# Building a minibinder around a thioesterase tyrosine

A tyrosine sits at the end of an accessible β-strand in the acyl-CoA thioester hydrolase of Actinophytocola oryzae, offering a partner both backbone hydrogen bonds and an aromatic ring. Our 75-residue minibinder starts out docked against it. All structures and binding effects here are computed, and none is measured.

Target sequence: MNALPEHGLVETMFVHFDDLDSMGMVHNTRYAVLVERALSVFWDRQGYGYHDGKLGHPDASVGVAEFSITYRTPVRGTGDIVIHIVVERVGESSVVYGFRVLDTSGATVHAEGRRVHIHLDPKTFRPAPWAEETRAIYKTLQAPE

Starting binder: GFPFSEEELRRSAEAYAAQFDPRGLFYIEVDVEEPDDDDDDDALTVTIRYYLRDLETGDFYDPVDGRVVKRPRRR

Predicted complex (target, then binder):
Amino acid sequence: MNALPEHGLVETMFVHFDDLDSMGMVHNTRYAVLVERALSVFWDRQGYGYHDGKLGHPDASVGVAEFSITYRTPVRGTGDIVIHIVVERVGESSVVYGFRVLDTSGATVHAEGRRVHIHLDPKTFRPAPWAEETRAIYKTLQAPE
Amino acid sequence: GFPFSEEELRRSAEAYAAQFDPRGLFYIEVDVEEPDDDDDDDALTVTIRYYLRDLETGDFYDPVDGRVVKRPRRR
């Protein structure tokens, strides 16, 4: 009996008709978008969104240093899927997320990978350290020991 | 069937990465390979890495650890 993960971020996302190719499967580039959207929903809930022409927190200013994805079983058709994200490592200015794209039962892993973010000072475009409150949020997304 | 060929995945990844650097201002690497520990012989892994340019030195560096990955030519 399979079940969805009980740790990290578990976000139900909807695959829309325009995410599909002509064969009814999610385009390979749309997996990255679904992962980004799941993160965006989470961080917006934390107050790290973009509203009234400004970031809700300076640490929402991030760049992507790496995106890695292994494609296993295609997502077919419209409907719900689940994005599972954990924080694997937090550096001074970096964070490594692990992610999985799952069916709603957790039985099928459609894709999995890593996404690395860097906090970038918007004036200098250089890495800058995470604030302590941001580090505390990352800790909530780490797998229990 | 799924998935896409290595060539299609590489092409898609390069197009996806380019939207974040439409003027070619970053050093971007794309790799497509089979996973090392794979239970599924058909699986492919796409990796996109973004290296930042230090505007004062011209070096490209890994923003995670600060390692210089490419230096401007001397002289």
């Amino acid at each position: 009996m399979n079940a969805l993960p009980e740790h990290g971020l578990v976000e139900t996302m909807f695959v829309h008709f325009d995410d599909l190719d002509s064969m009814g499967m999610v385009h390979n580039t749309r997996y990255a978008v679904l992962v980004e959207r799941a993160l965006s929903v989470f961080w917006d809930r934390q107050g790290y969104g973009y509203h009234d022409g400004k970031l809700g927190h300076p640490d929402a200013s991030v760049g992507v240093a790496e995106f890695s994805i292994t494609y296993r079983t295609p997502v077919r058709g419209t409907g719900d899927i689940v994005i599972h994200i954990v924080v694997e490592r937090v550096g001074e200015s970096s964070v490594v997320y692990g992610f999985r794209v799952l069916d709603t039962s957790g039985a099928t892993v459609h894709a999995e990978g890593r996404r690395v973010h860097i906090h970038l000072d918007p004036k200098t475009f250089r890495p800058a350290p995470w604030a302590e409150e941001t580090r505390a949020i990352y800790k909530t997304l780490q797998a229990p020991e | 069937g799924f998935p896409f060929s290595e060539e299609e995945l590489r092409r898609s990844a390069e197009a996806y990465a380019a939207q974040f650097d439409p003027r070619g201002l970053f050093y971007i690497e794309v790799d497509v390979e089979e996973p090392d520990d794979d239970d599924d012989d058909d699986a492919l892994t796409v990796t996109i890495r973004y290296y930042l340019r230090d505007l004062e030195t011209g070096d490209f560096y890994d923003p995670v650890d600060g390692r210089v990955v490419k230096r401007p030519r001397r002289r």

That tyrosine is the target's Y71. The binder's second strand pairs with target residues 65 to 71, while its opening loop and first helix reach toward the target's N28. Each step makes replacements in the baseline, the best design so far.

## The two ends of the interface

Step 1 tries F4L and L52I. The binder's F4 rests against target N28, and L52 grazes target L120 and F125. With both on the binder, predicted binding is about flat against the baseline, which stays. L4 still meets N28 and I52 settles against L120, so these hydrophobic swaps seem tolerated.

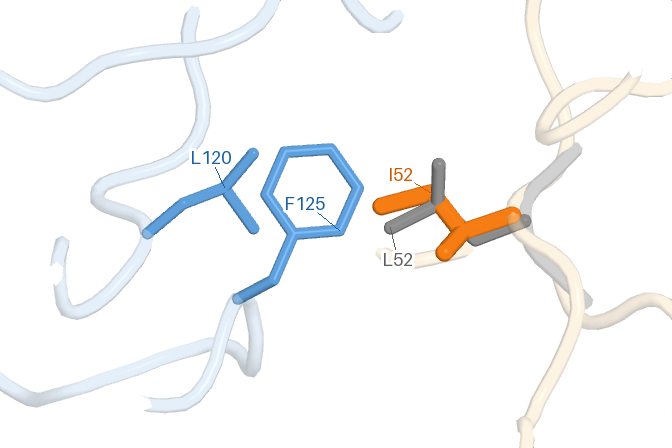
L52I beside target L120 and F125, with the old side chain gray, the new one orange and target residues blue. The close-ups each come from a single predicted structure, whose polar contacts are dashed; the discussion ignores those that don't recur across predictions.

Step 2 brings Y16F and V64L, where the binder's Y16 touches target A32 and its V64 touches target I118. Here's the takeaway: predicted binding holds roughly steady, and neither is kept. F16 adds target T29 and V33, and L64 adds V116, so a wider hydrophobic footprint is not automatically an advantage.

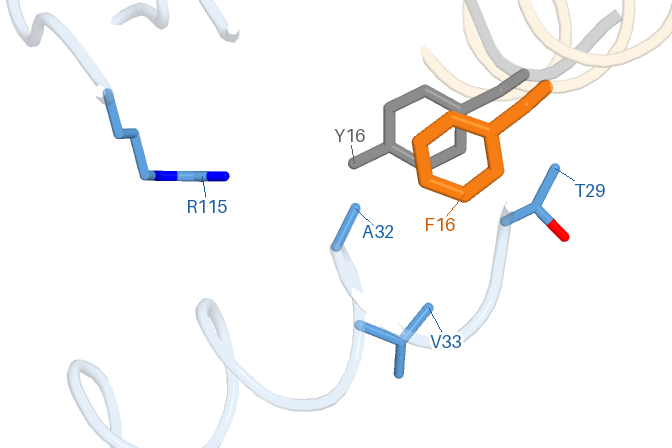
Y16F with target T29, A32, V33 and R115.

## Around Y71 and N28

Step 3 makes A43I and L44N. The binder's A43 skims target T70 through R72, and L44 pairs backbones with Y71. From what the model says, the replacements likely diminish binding, so both are dropped. The backbone bond survives and I43 remains peripheral, though binder R49 loses packing with target E66. Asparagine's poor fit to β-strands may contribute.

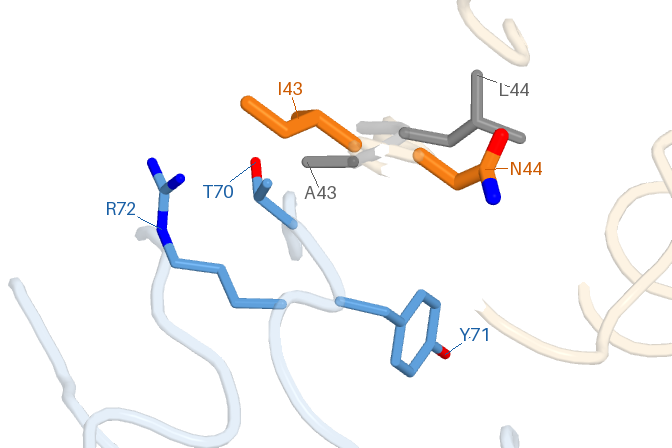
L44N and A43I near target T70, Y71 and R72.

Step 4 introduces G1S and S12D. The binder's G1 has no lasting contact, while S12 hydrogen-bonds to target N28. The expected effect on affinity is beneficial, and both enter the baseline. D12 keeps the bond and also nestles against N28, plausibly because a carboxylate suits that amide. S1 only brushes target R72 and P74, but its share cannot be separated.

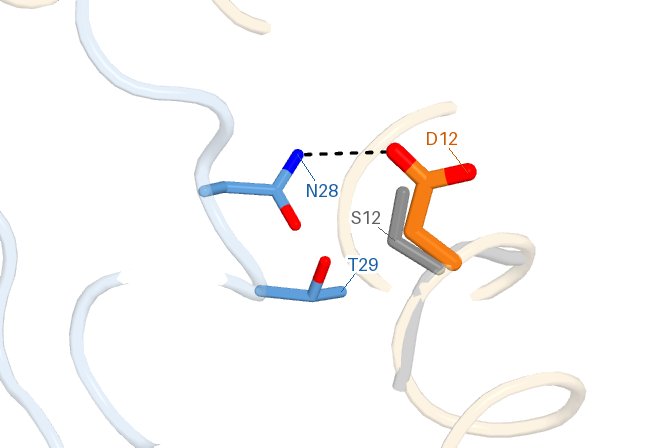
S12D beside target N28 and T29.

Step 5 tests L9Q and E56D. The binder's L9 lies against target N28 and Y71, and E56 hardly reaches target R126. The verdict is reduced predicted binding, so the baseline stands. Q9 hydrogen-bonds to N28 while still touching Y71, and D56 forms a salt bridge with R126. These polar gains may not repay the cost of shedding water.

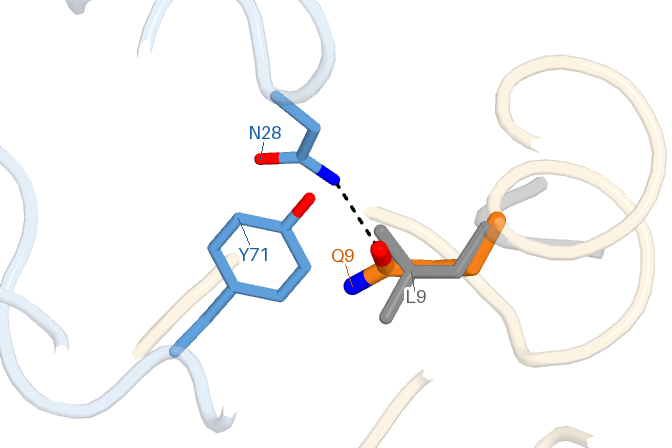
L9Q with target N28 and Y71.

Step 6 combines F4W and L52P. The binder's F4 contacts target N28, while L52 skirts target L120, F125 and P127. Predicted binding goes up against the baseline, and both are carried forward. W4 spans N28 and Y71, and P52 sits against F125. Binder D37 also gains a salt bridge to target R72, though F2 loses some packing. The broader indole and the compact proline could each be helping.

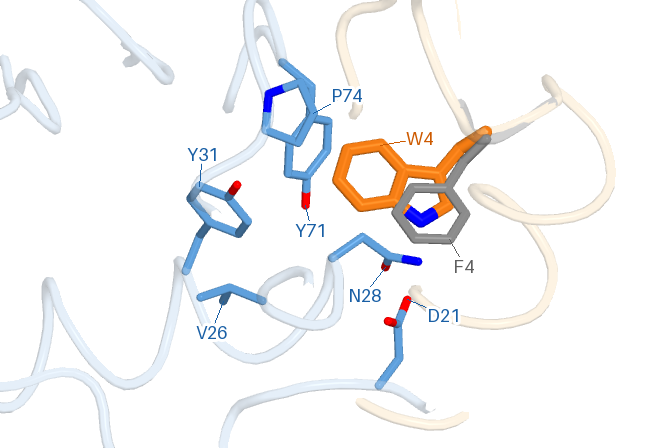
F4W among target D21, V26, N28, Y31, Y71 and P74.

## The paired strand and neighboring loops

Step 7 makes V46Y, R49E and D54E. The binder's V46 pairs with target I69 and touches Y71, while R49 and D54 form salt bridges with target E66 and R126. The takeaway is that predicted binding deteriorates sharply, and all are discarded. The pose shifts, losing the I69 backbone bond and both bridges. Y46 may be too bulky, and E49 brings negative charge toward E66.

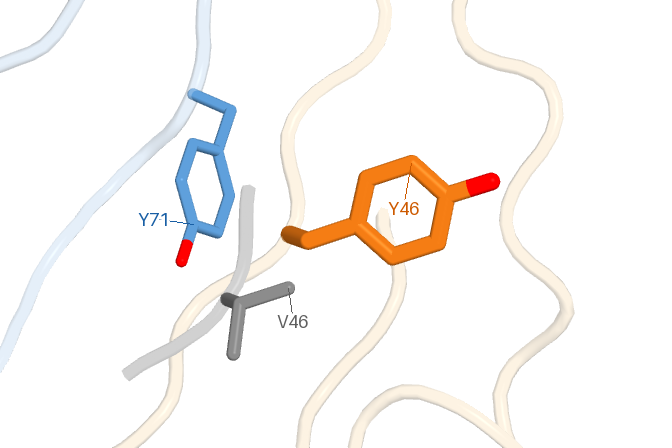
V46Y near target Y71, with the old binder overlaid on the new pose.

Step 8 tries F2M, D12L and D37Y. The binder's F2 touches target Y71, D12 contacts H27 and hydrogen-bonds to N28, and D37 pairs with R72 while lying near the like-charged E112. The model suggests weaker binding, so none is kept. M2 stretches along target Y71 through P74, but L12 cannot make the hydrogen bond and Y37 has no stable partner. The polar losses may outweigh the added packing.

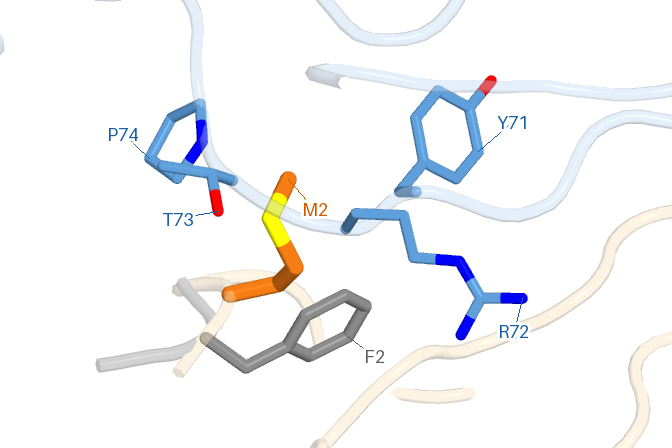
F2M alongside target Y71, R72, T73 and P74.

Step 9 pairs L9N with R53L. The binder's L9 leans on target N28 and Y71, while R53 grazes target T124 and F125. Little effect on affinity is expected, and the baseline stays. N9 trades its packing for a hydrogen bond to N28, and L53 remains marginal. Binder F2 gains contacts as P3 and W4 lose some, so the changes may cancel.

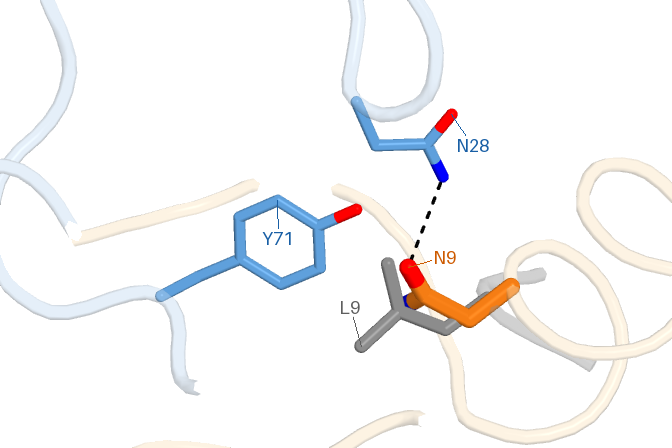
L9N beside target N28 and Y71.

Step 10 makes L9D and D37Y, replacing the same binder leucine at target N28 and Y71 and the aspartate paired with target R72. The predicted verdict is reduced binding, and both are dropped. D9 only brushes N28, and Y37 again finds no partner. Unlike N9, D9 gains no hydrogen bond in exchange for its packing, though the lost salt bridge could also be responsible.

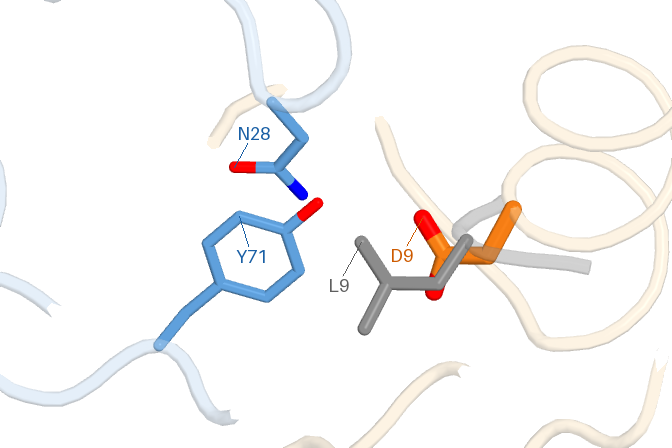
L9D near target N28 and Y71.

Step 11 tests F2Q and D12S. The binder's F2 rests on target Y71, and D12 engages target H27 and N28. Computed binding is about level with the baseline, which is retained. Q2 keeps Y71 and adds a backbone bond to target R72, while S12 makes only glancing contact. A gain in the loop may offset a loss in the helix.

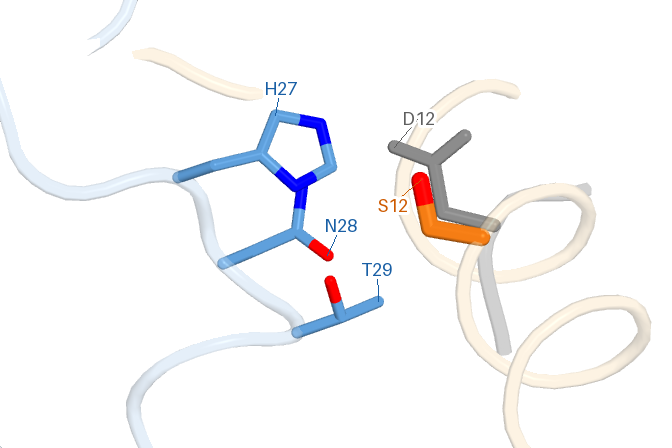
D12S with target H27, N28 and T29.

Step 12 introduces D37Q and P63M. The binder's D37 bridges to target R72, and P63 touches target I118. Here the takeaway is a steep fall in predicted binding, so neither stays. M63 reaches target S94 and V116 as well as I118, but Q37 loses the bridge and binder L9 leaves Y71. Losing both a charge pair and proline's backbone restraint may unsettle the fit.

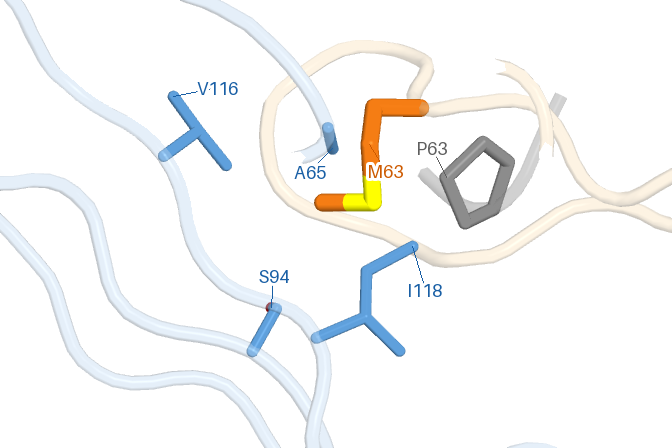
P63M near target A65, S94, V116 and I118, with the old binder overlaid on the new pose.

Step 13 brings F2N, D41P and R53L. The binder's F2 contacts target Y71, D41 has no regular partner, and R53 skims target T124 and F125. According to the model, these likely enhance binding, and all three join the baseline. N2 keeps Y71 and bonds to the R72 backbone, as Q2 did. Binder D38 and D40 take over from D37 in pairing with R72. P41 and L53 add no direct contacts, though proline may help shape the acidic loop.

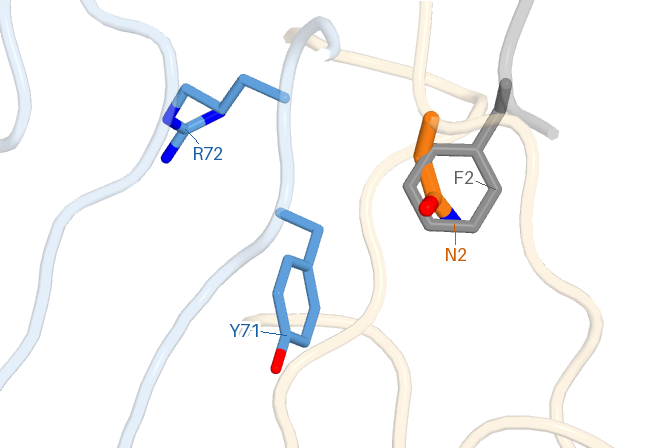
F2N beside target Y71 and R72.

## Along the strand from Y71 to F125

Step 14 tries V46I and L53D. The binder's V46 pairs with target I69 and touches Y71, while L53 grazes target T124 and F125. The expected effect on affinity is detrimental, so both are dropped. I46 keeps valine's contacts and adds packing with I69, and D53 stays peripheral. However, binder T47 and L55 lose hydrogen bonds to target S68 and T124, hinting that either replacement disturbs the strand's seating.

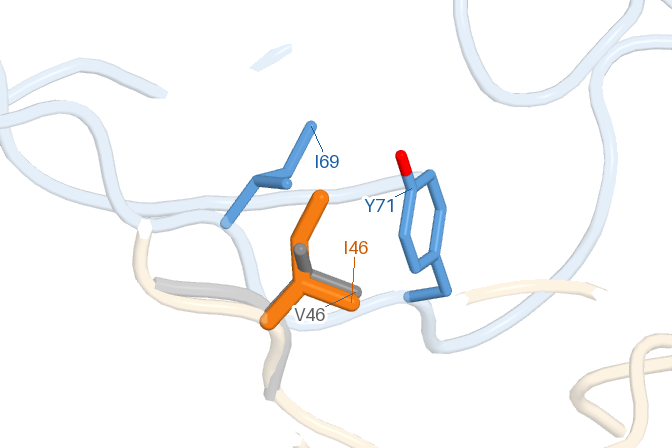
V46I with target I69 and Y71.

Step 15 makes D38P and T47I. The binder's D38 bridges to target R72, and T47 lies against target E66 and S68, hydrogen-bonding to the serine. The verdict is essentially unchanged predicted binding, and the baseline stays. I47 keeps the packing without the bond. P38 loses the bridge but binder D37 resumes it, suggesting that the loop's aspartates can cover for one another.

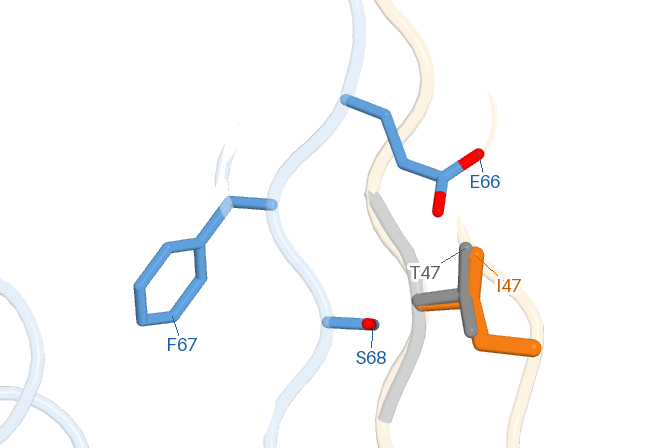
T47I beside target E66, F67 and S68.

Step 16 combines D12S, Y50R and P52L. The binder's D12 hydrogen-bonds to target H27 and N28, Y50 covers V64 and A65, and P52 meets F125. Predicted binding is far down against the baseline, so all are discarded. S12 keeps only the N28 bond, R50 holds its backbone bond to A65 but loses the packing, and L52 moves to target L120. Serine 12 and leucine 52 appeared in earlier baselines, making the charge at 50 a natural but unproven suspect.

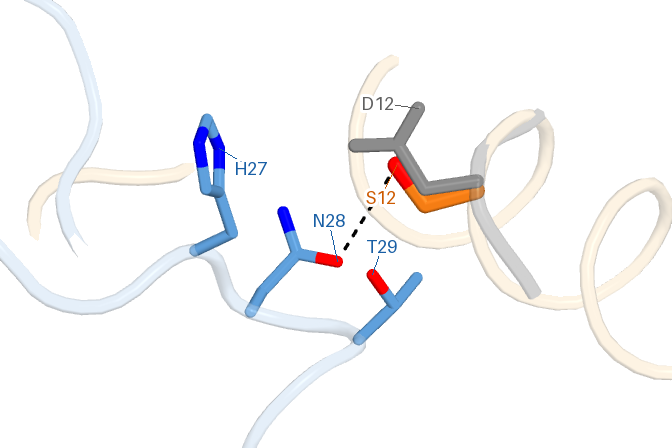
D12S near target H27, N28 and T29.

Step 17 tests V46T and R49A. The binder's V46 touches target Y71 and pairs with I69, while R49 bridges to target E66. The takeaway is that predicted binding deteriorates, and neither is kept. T46 preserves the backbone bond but loses Y71, A49 cannot form the bridge, and binder N2 lets go of Y71 and R72. Backbone pairing apparently needs side-chain support.

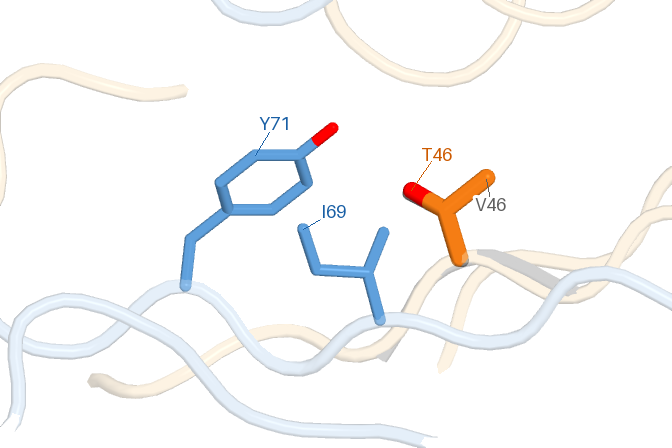
V46T with target I69 and Y71.

Step 18 makes L44P, Y50H and L53S. The binder's L44 bonds to the target's Y71 backbone, Y50 covers V64 and A65, and L53 skirts T124 and F125. The model points to diminished binding, so the baseline stands. Positions 44 and 50 keep their backbone bonds and S53 stays marginal, but H50 loses packing with A65, and binder N2 and D38 release R72. The smaller ring or a proline in the strand could be responsible.

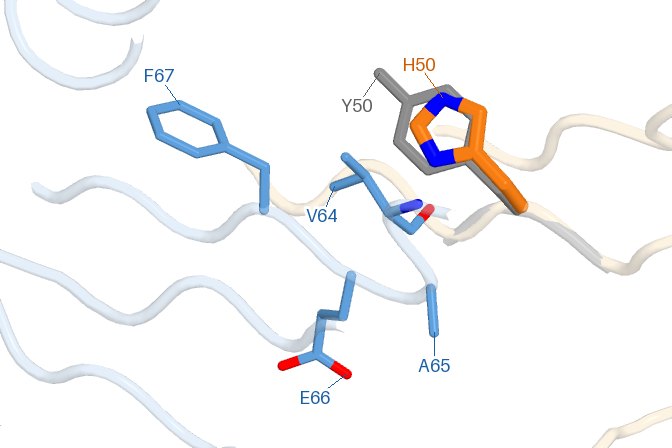
Y50H alongside target V64, A65, E66 and F67.

## The assembled interface

The best design comes from step 13 and carries G1S, F2N, F4W, S12D, D41P, L52P and R53L. It is predicted to bind far better than the start, with a confidently modelled interface.

Final binder: SNPWSEEELRRDAEAYAAQFDPRGLFYIEVDVEEPDDDDDPDALTVTIRYYPLDLETGDFYDPVDGRVVKRPRRR

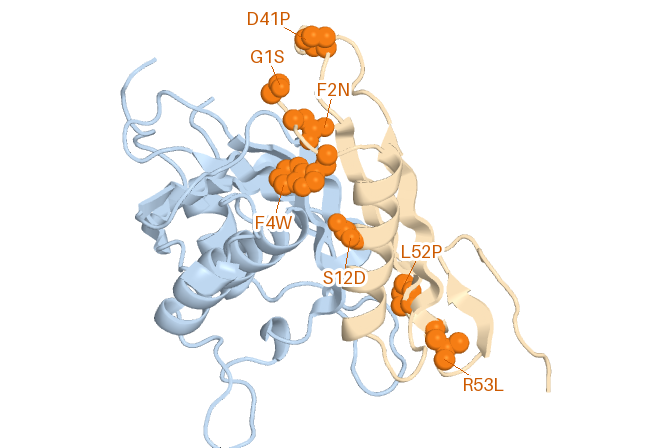
The final complex, with the target pale blue, the binder pale orange and side chains that differ from the start as orange spheres.

## What this target wants

Because the replacements came in groups, these preferences are inferences. The predictions favor a binder strand whose positions 44, 46, 48 and 50 pair with target Y71, I69, F67 and A65. They favor a small hydrophobic valine at 46, a positive arginine at 49 facing target E66, and tyrosine at 50 over target V64 and A65.

Around target Y71 and N28, the favored combination is tryptophan at binder position 4, leucine at 9 and a hydrogen-bonding aspartate at 12, with asparagine at 2 reaching the R72 backbone. Acidic binder residues suit the target's arginines, with D38 and D40 at R72 and D54 and E56 at R126. Binder prolines at 52 and 63 meet target F125 and I118.

The predictions caution against bulk or polarity at binder position 46, removing the positive charge at 49, giving up the tyrosine at 50, and leaving target R72 without an acidic partner. Extra packing is a poor guide when it comes at the expense of that network.